# Replacing residues in a nanobody against a hemerythrin family protein

The surface that the nanobody covered was a largely helical face of a hemerythrin family protein from Acidobacteriota, where a hydrophobic patch lay among charged side chains. All structures and outcomes here were predicted by computation, and none was checked in the laboratory.

Target sequence: MAFIKWNPKFGVGVNIIDTQHQELFDRVNALFDAMQAGRGKDEIGQTLAFLARYTGEHFKTEEDLMQKSAYPGYKDHKAVHDDLTRKVLELQGKLDKGSQMLSLPVMHFLRDWLSHHISEEDKKLAAHLNQAGAH

Starting nanobody: QVQLQESGGGLVQAGGSLRLSCAASGSIRSVLISDWDRQAPGKQRELVATIGQRGSTDYADSVKGRFTISRDNAKNTVYLQMNSLKPEDTAVYYCNALIQTSSGSLNDYWGQGTQVTVSS

Predicted complex (target, then binder):
């Protein structure tokens, strides 16, 4: 069973966002699988780097949609994105220096953050986009 | 403002025990990850133990079976129970935590460290 399992309740009702959320689940699962398999520091680092890049692309997609639709929650939603981005960059730095290992608490944090962000913040954005006629 | 305060360090004979505490105070919504690190003189800082919001834990191999990390959510306090201490455990022990503040921001916070000295 996957570390974080997609199910329909995570769907927010905007196709590009739902597709990207599923890919994010896949990237988190890949990182967890590498940790559980005892992969070396370089492979963990490459897997985390791919998660970080895709996370950035996803956040940019949402932020562009927010600006295009005049989403009133733009600043607060972007601040949440910026916080995770900063944390992921800090994790990359610690893993690159060998000063920290990837751990279960970190993996649970990433899973819980993503699930909560989708359920709370991205559903609000998607409701706004659908109300504004974004198809 | 969030602040971490460590306590419980000191001098102990080999084979003895100590319990470190790290209390978080301030405008906290949740403590997401708490770590204990240590640094001996001339050595690199190393992760000793980590605990997540859901209670999952991980330990450095050098302390497995001897150290136990735990948390008290009501007090926003994390503990490190250190049993069967060895001279090699002598170090400054640092608490750090990933905390979601009441405003929703995610930040890392660090304590100033507490000395643990294990005499032979």
């Amino acid at each position: 069973m996957a570390f974080i399992k997609w199910n329909p309740k995570f769907g927010v009702g905007v196709n590009i966002i739902d597709t990207q959320h599923q890919e994010l689940f896949d990237r988190v699962n890949a990182l967890f699988d590498a940790m559980q398999a005892g992969r070396g520091k370089d492979e963990i680092g490459q897997t985390l780097a791919f998660l970080a890049r895709y996370t950035g692309e996803h956040f940019k997609t949402e932020e562009d949609l927010m600006q295009k639709s005049a989403y009133p929650g733009y600043k607060d939603h972007k601040a949440v994105h910026d916080d995770l981005t900063r944390k992921v960059l800090e994790l990359q730095g610690k893993l690159d220096k060998g000063s920290q290992m990837l751990s279960l608490p970190v993996m649970h944090f990433l899973r819980d953050w993503l699930s909560h962000h989708i359920s709370e913040e991205d559903k609000k954005l998607a409701a706004h986009l659908n109300q504004a006629g974004a198809h | 403002q969030v602040q971490l305060q460590e306590s419980g360090g000191g001098l102990v004979q080999a084979g003895g025990s100590l319990r470190l505490s790290c209390a978080a105070s301030g405008s906290i919504r949740s403590v997401l990850i708490s770590d204990w690190d240590r640094q001996a003189p001339g050595k690199q800082r190393e992760l000793v133990a980590t605990i997540g919001q859901r209670g999952s834990t991980d330990y450095a191999d050098s302390v497995k079976g001897r150290f136990t990390i735990s948390r008290d959510n009501a007090k926003n306090t994390v503990y490190l129970q250190m049993n069967s201490l060895k001279p090699e455990d002598t170090a400054v022990y640092y608490c750090n935590a990933l905390i979601q503040t009441s405003s929703g921001s995610l930040n890392d916070y660090w304590g100033q460290g507490t000395q643990v000295t294990v005499s032979s």

Residues are numbered sequentially along each chain, not by an antibody scheme. The target's Leu104, Pro105, Val106 and Phe109 formed the patch, and its Asp83, Arg86, Lys87 and Asp112 offered charges. Every replacement was made in the nanobody, and each step was built on and compared with the running best.

## Step 1: S105R

Ser105 in CDR3 only grazed the target's Asp83. With S105R, predicted binding was much stronger, and this became the running best. Arg105 packed against the target's Ala79 and Asp83 and formed a salt bridge with the latter. Its reach and positive charge probably outweighed both the nearness of the target's Arg86 and a lost framework contact.

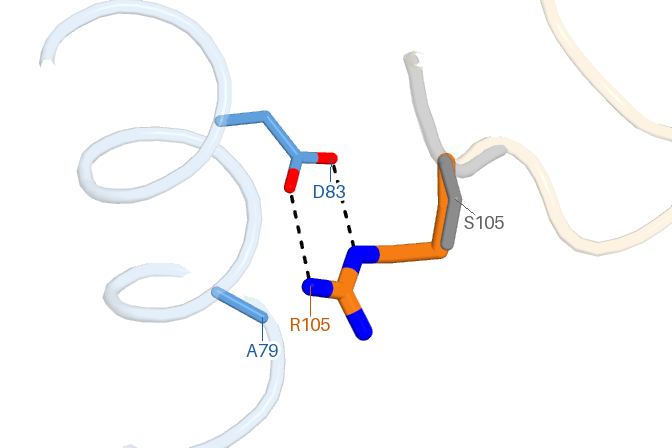
S105R beside the target's Ala79 and Asp83, with the old side chain in gray, the new one in orange and target residues in blue. Each close-up shows one of several predicted models, with close polar atoms joined by dashes; the description keeps to bonds found in a majority of the models.

## Step 2: G52S

G52S added a side chain to CDR2, where Gly52 lightly touched the target's Pro105. The variant underperformed in silico and was dropped. Ser52 packed on that proline, and the nanobody's Ser56 gained contact with the target's Leu104, so the contacts did not explain the loss. The loop may rely on glycine's small size or backbone freedom.

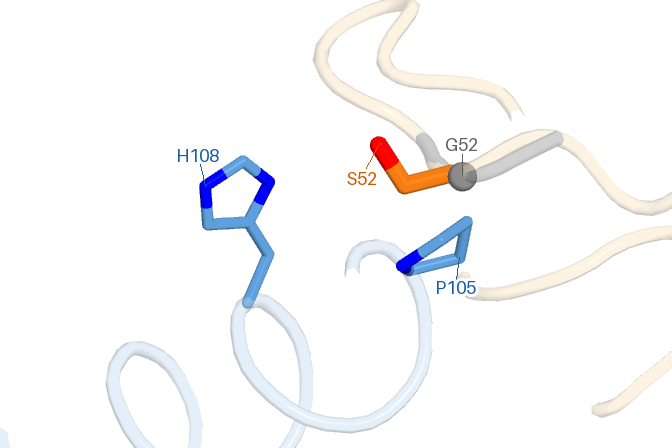
G52S near the target's Pro105 and His108.

## Step 3: L106K

L106K replaced a CDR3 leucine that lay against the target's Asp83 and Phe109 and hydrogen-bonded through its backbone to Asp83 and Arg86. Predicted binding was far weaker, so leucine stayed. No reliable pose emerged, plausibly because a charged group suited the spot beside an aromatic ring poorly.

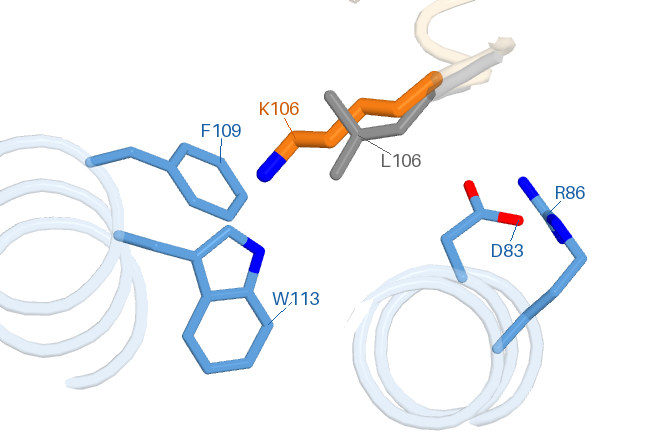
L106K laid onto the earlier pose, with the target's Asp83, Arg86, Phe109 and Trp113.

## Step 4: L32F and G104R

Leu32 in CDR1 rested on the target's Phe109, while Gly104 in CDR3 had no lasting contact. Together, L32F and G104R outperformed the running best in silico, and both were carried forward.

Phe32 kept the Phe109 contact, and Arg104 formed salt bridges with the target's Glu120 and Glu121, despite the target's Lys124 nearby. The nanobody's Arg29 also paired with Glu120. CDR2 contacts were reshuffled, with Ser56 gaining packing on the target's Leu104 and losing a hydrogen bond to its His108. Charge pairing and aromatic packing could each have helped, but their shares were not separated.

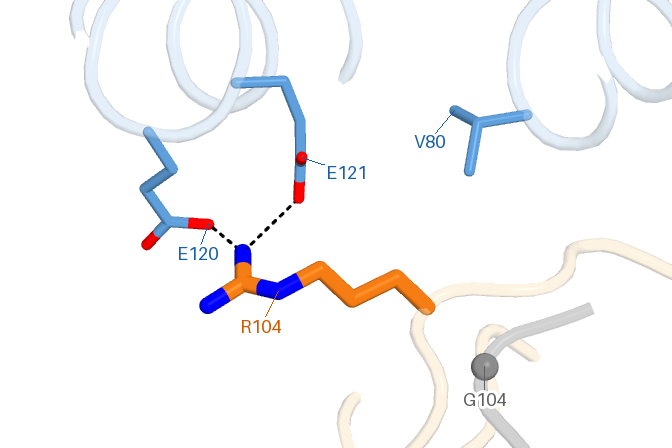
G104R with the target's Val80, Glu120 and Glu121.

## Step 5: S56G and R104S

Ser56 lay against the target's Leu104 and Pro105, and Arg104 bridged to its Glu120 and Glu121. The combination of S56G and R104S greatly weakened predicted binding and was discarded. The complex could not be modelled confidently. Losing the packing, the charge or both may have been responsible.

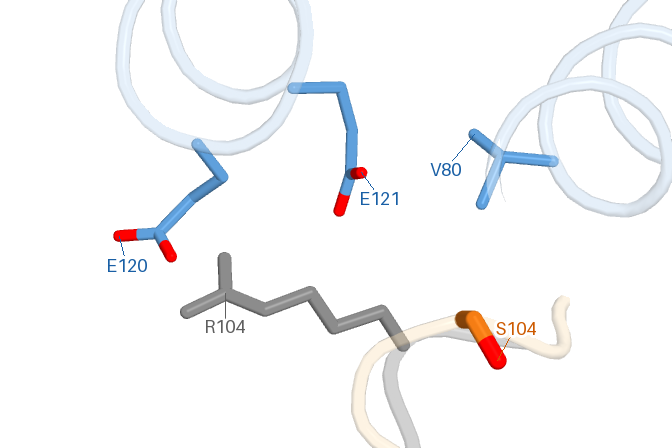
R104S with the target's Val80, Glu120 and Glu121.

## Step 6: I51L and L98I

I51L and L98I swapped isomers at Ile51 in CDR2, which brushed the target's Pro105, and Leu98 in CDR3, which packed on its Lys87 and Phe109. Predicted binding was weaker, and neither was kept. Both new residues touched the same partners as before, leaving the cause unclear, although altered branching might have disturbed the fit.

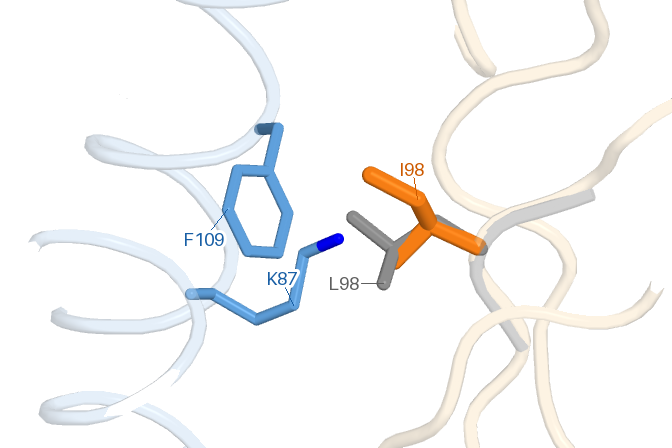
L98I beside the target's Lys87 and Phe109.

## Step 7: R29N

Arg29 in CDR1 held a salt bridge with the target's Glu120. R29N underperformed by a wide margin in silico and was set aside. Asn29 found no stable partner, and the nanobody shifted on the target. That shift may have mattered more than the missing bridge itself.

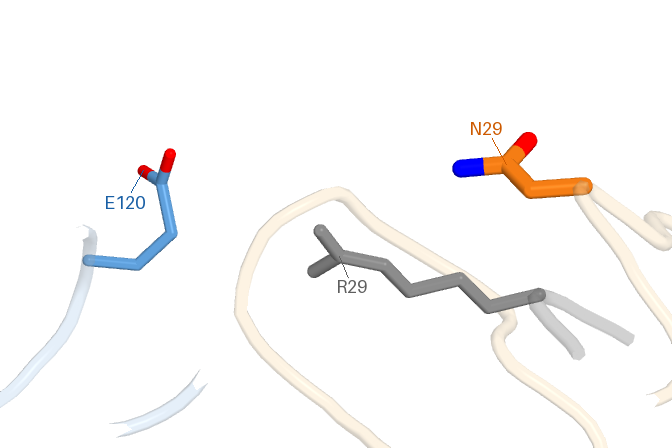
R29N and the target's Glu120.

## Step 8: I33A and T50P

Ile33 in CDR1 covered the target's Pro105, Val106 and Phe109, whereas Thr50 in CDR2 just reached Pro105. After I33A and T50P, predicted binding was much weaker, so both were rejected. There was no dependable pose to inspect. Alanine would cover less of the hydrophobic patch, and proline could distort the backbone, so either might have done the damage.

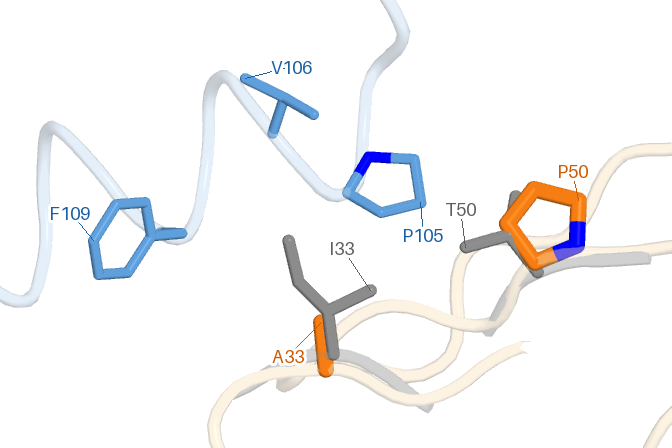
I33A and T50P laid onto the earlier pose, with the target's Pro105, Val106 and Phe109.

## Step 9: R29W

R29W put an aromatic ring in place of the arginine paired with the target's Glu120. Predicted binding was essentially unchanged, and the running best retained Arg29. Trp29 made no persistent contact, but the nanobody's Ser56 regained its hydrogen bond to the target's His108. The bridge thus appeared dispensable, and the contacts did not reveal why tryptophan was tolerated when asparagine was not.

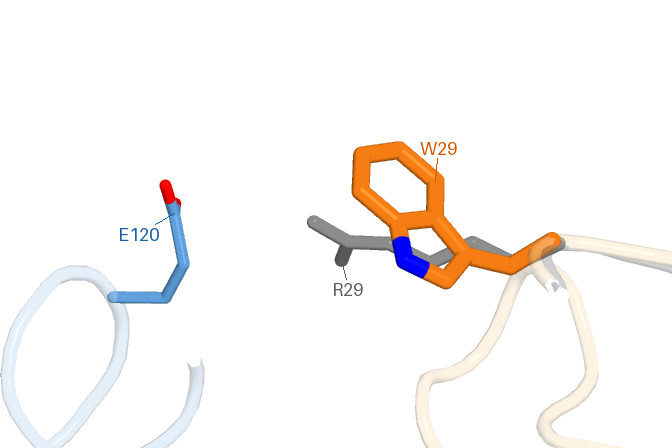
R29W and the target's Glu120.

## Step 10: S56N and R105Y

S56N altered the serine lying on the target's Leu104 and Pro105, and R105Y altered the arginine that touched its Ala79 and bridged to Asp83. In silico, the pair underperformed badly and went no further. Its pose was uncertain. Tyrosine could not supply the salt bridge, and asparagine may have been too bulky or polar for its hydrophobic neighbours.

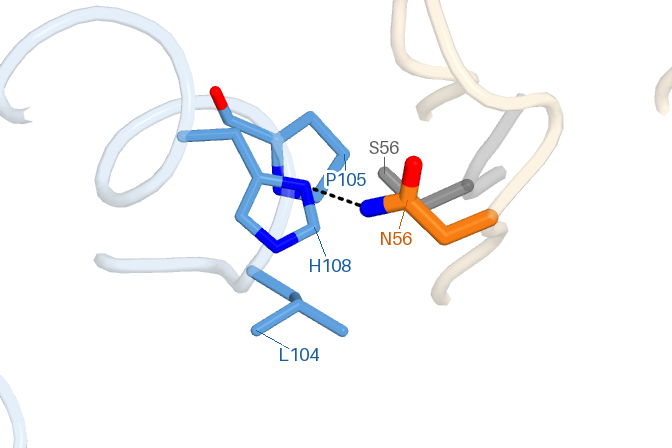
S56N near the target's Leu104, Pro105 and His108.

## Step 11: L98Q and Q100W

In CDR3, Leu98 sat against the target's Lys87 and Phe109, while Gln100 had no regular partner. L98Q with Q100W gave far weaker predicted binding and was not retained. No convincing pose was found. A polar amide may have spoiled leucine's hydrophobic contact, or tryptophan may have crowded the loop.

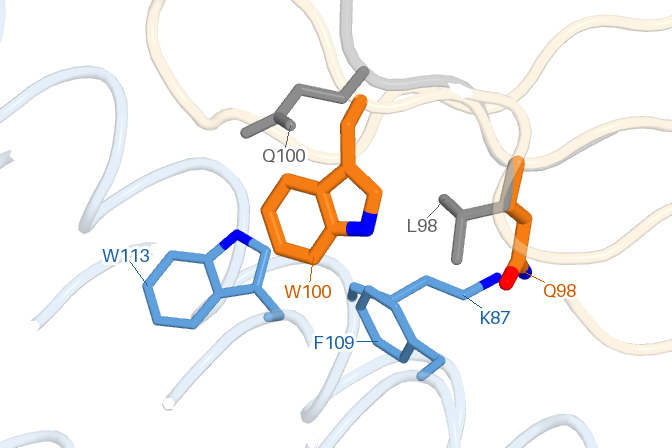
L98Q and Q100W laid onto the earlier pose, with the target's Lys87, Phe109 and Trp113.

## Step 12: I33F

I33F enlarged the residue covering the target's Pro105, Val106 and Phe109. The variant was on a par with the running best in silico, so isoleucine remained. Phe33 met the same partners, suggesting that either hydrophobic shape could serve here.

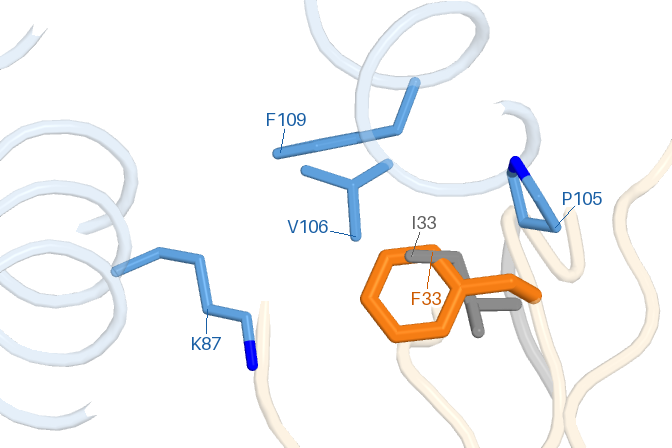
I33F with the target's Lys87, Pro105, Val106 and Phe109.

## Step 13: R29E and G52P

R29E reversed the charge paired with the target's Glu120, and G52P stiffened CDR2 where glycine skimmed its Pro105. Much weaker predicted binding ruled out the pair. With no trustworthy pose, repulsion between glutamates and strain in the loop both remained possible causes.

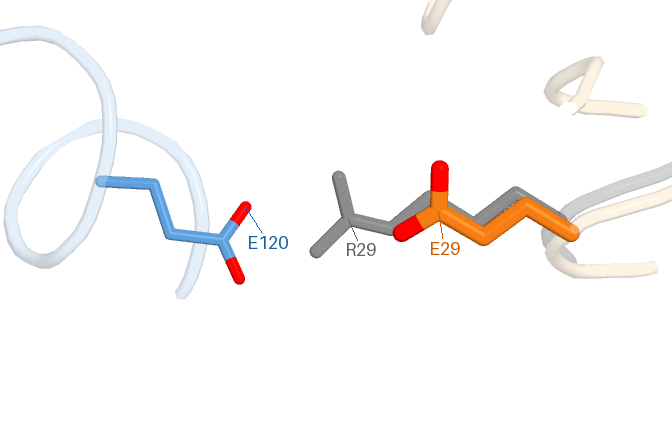
R29E laid onto the earlier pose, with the target's Glu120.

## Step 14: G52M and R104M

Methionine replaced both Gly52, at the edge of the target's Pro105, and Arg104, which paired with its Glu120 and Glu121. G52M with R104M underperformed heavily in silico and was dropped. The nanobody could not be placed reliably. Met104 offered length without charge, and Met52 added bulk where even serine had been unfavorable, so both were suspects.

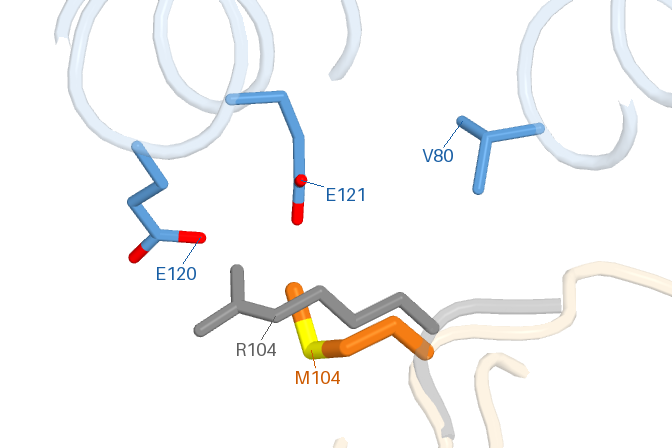
R104M laid onto the earlier pose, with the target's Val80, Glu120 and Glu121.

## Step 15: S30I and S56A

Ser30 in CDR1 made no consistent contact, and Ser56 rested on the target's Leu104 and Pro105. With S30I and S56A, predicted binding was stronger, giving a new running best. Ile30 lightly touched the target's His116, while Ala56 preserved serine's packing. Shedding a hydroxyl beside hydrophobic residues may have helped, as may the new touch, but neither replacement was tried alone.

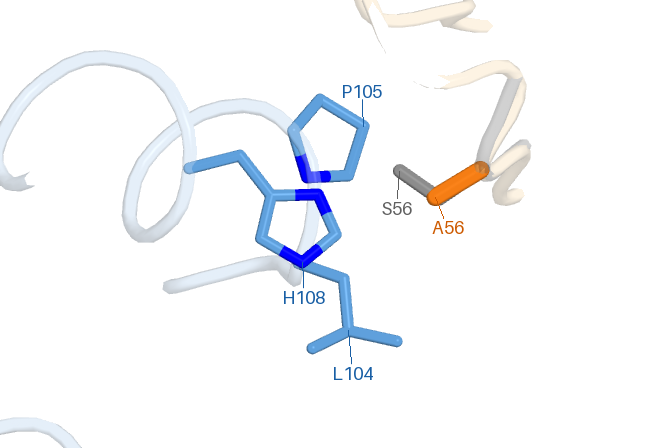
S56A near the target's Leu104, Pro105 and His108.

## Step 16: G52N and L106E

Gly52 bordered the target's Pro105, and Leu106 packed on its Asp83 and Phe109, with backbone hydrogen bonds to Asp83 and Arg86. G52N plus L106E left predicted binding far weaker, and both were discarded. No pose was well supported. Glutamate would bring a like charge toward Asp83 and a polar group toward Phe109, though losing glycine could also have contributed.

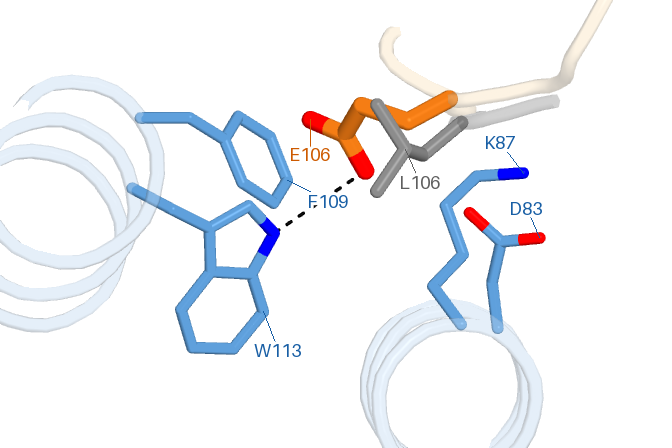
L106E with the target's Asp83, Lys87, Phe109 and Trp113.

## Step 17: Q100L

Q100L replaced the CDR3 glutamine that lacked a stable contact. Predicted binding stayed about level, and the replacement was not adopted. Leu100 packed on the target's His116, but this added contact apparently brought little net benefit.

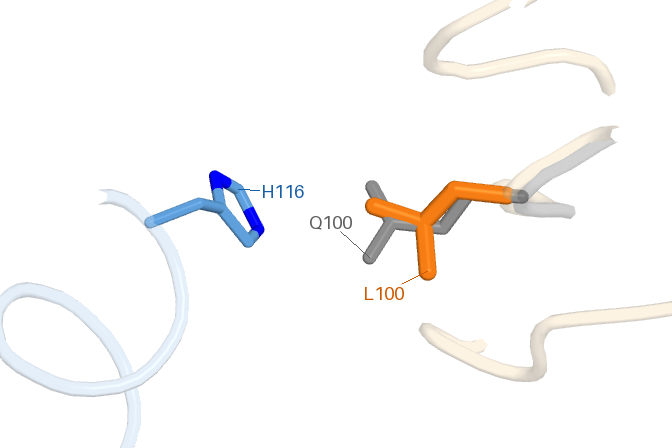
Q100L beside the target's His116.

## What the predictions favor against this target

The overall best came from step 15 and carried S30I, L32F, S56A, G104R and S105R. Its interface was modelled with confidence, and its predicted binding was much stronger than that of the starting nanobody.

Final nanobody: QVQLQESGGGLVQAGGSLRLSCAASGSIRIVFISDWDRQAPGKQRELVATIGQRGATDYADSVKGRFTISRDNAKNTVYLQMNSLKPEDTAVYYCNALIQTSSRRLNDYWGQGTQVTVSS

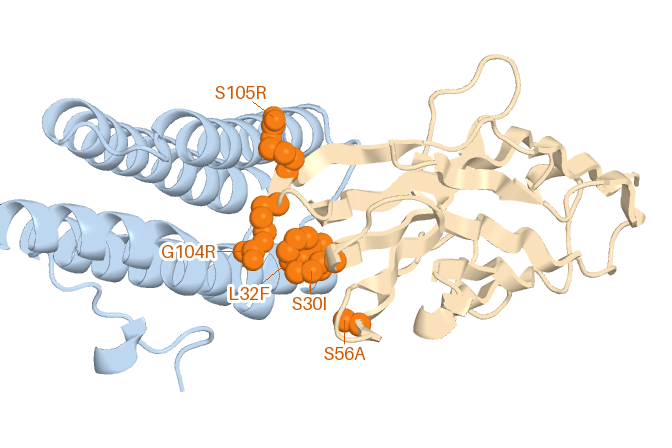
The final complex, with the target in pale blue, the nanobody in pale orange and the side chains that differ from the start as orange spheres.

The predictions favored a hydrophobic centre, with the nanobody's Phe32, Ile33, Leu98 and Leu106 gathered around the target's Phe109, and Phe32 also reaching its Trp113. Position 33 accepted isoleucine or phenylalanine, while a small residue at 56, alanine in the best design, suited the target's Leu104 and Pro105.

Around that centre, they favored complementary charges. The clearest evidence was for the nanobody's Arg105 against the target's Asp83. Arg104 against the target's Glu120 and Glu121 was supported only by paired replacements. The nanobody's Arg54 and Asp108 bridged to the target's Asp112 and Lys87, respectively, but were never varied.

The changes to avoid, by these predictions, were a charge at nanobody position 106, a side chain at 52 and asparagine at 29. Paired replacements also argued, less firmly, against shrinking Ile33, making Leu98 polar, putting an acid at 29 or removing the arginine at 104 or 105.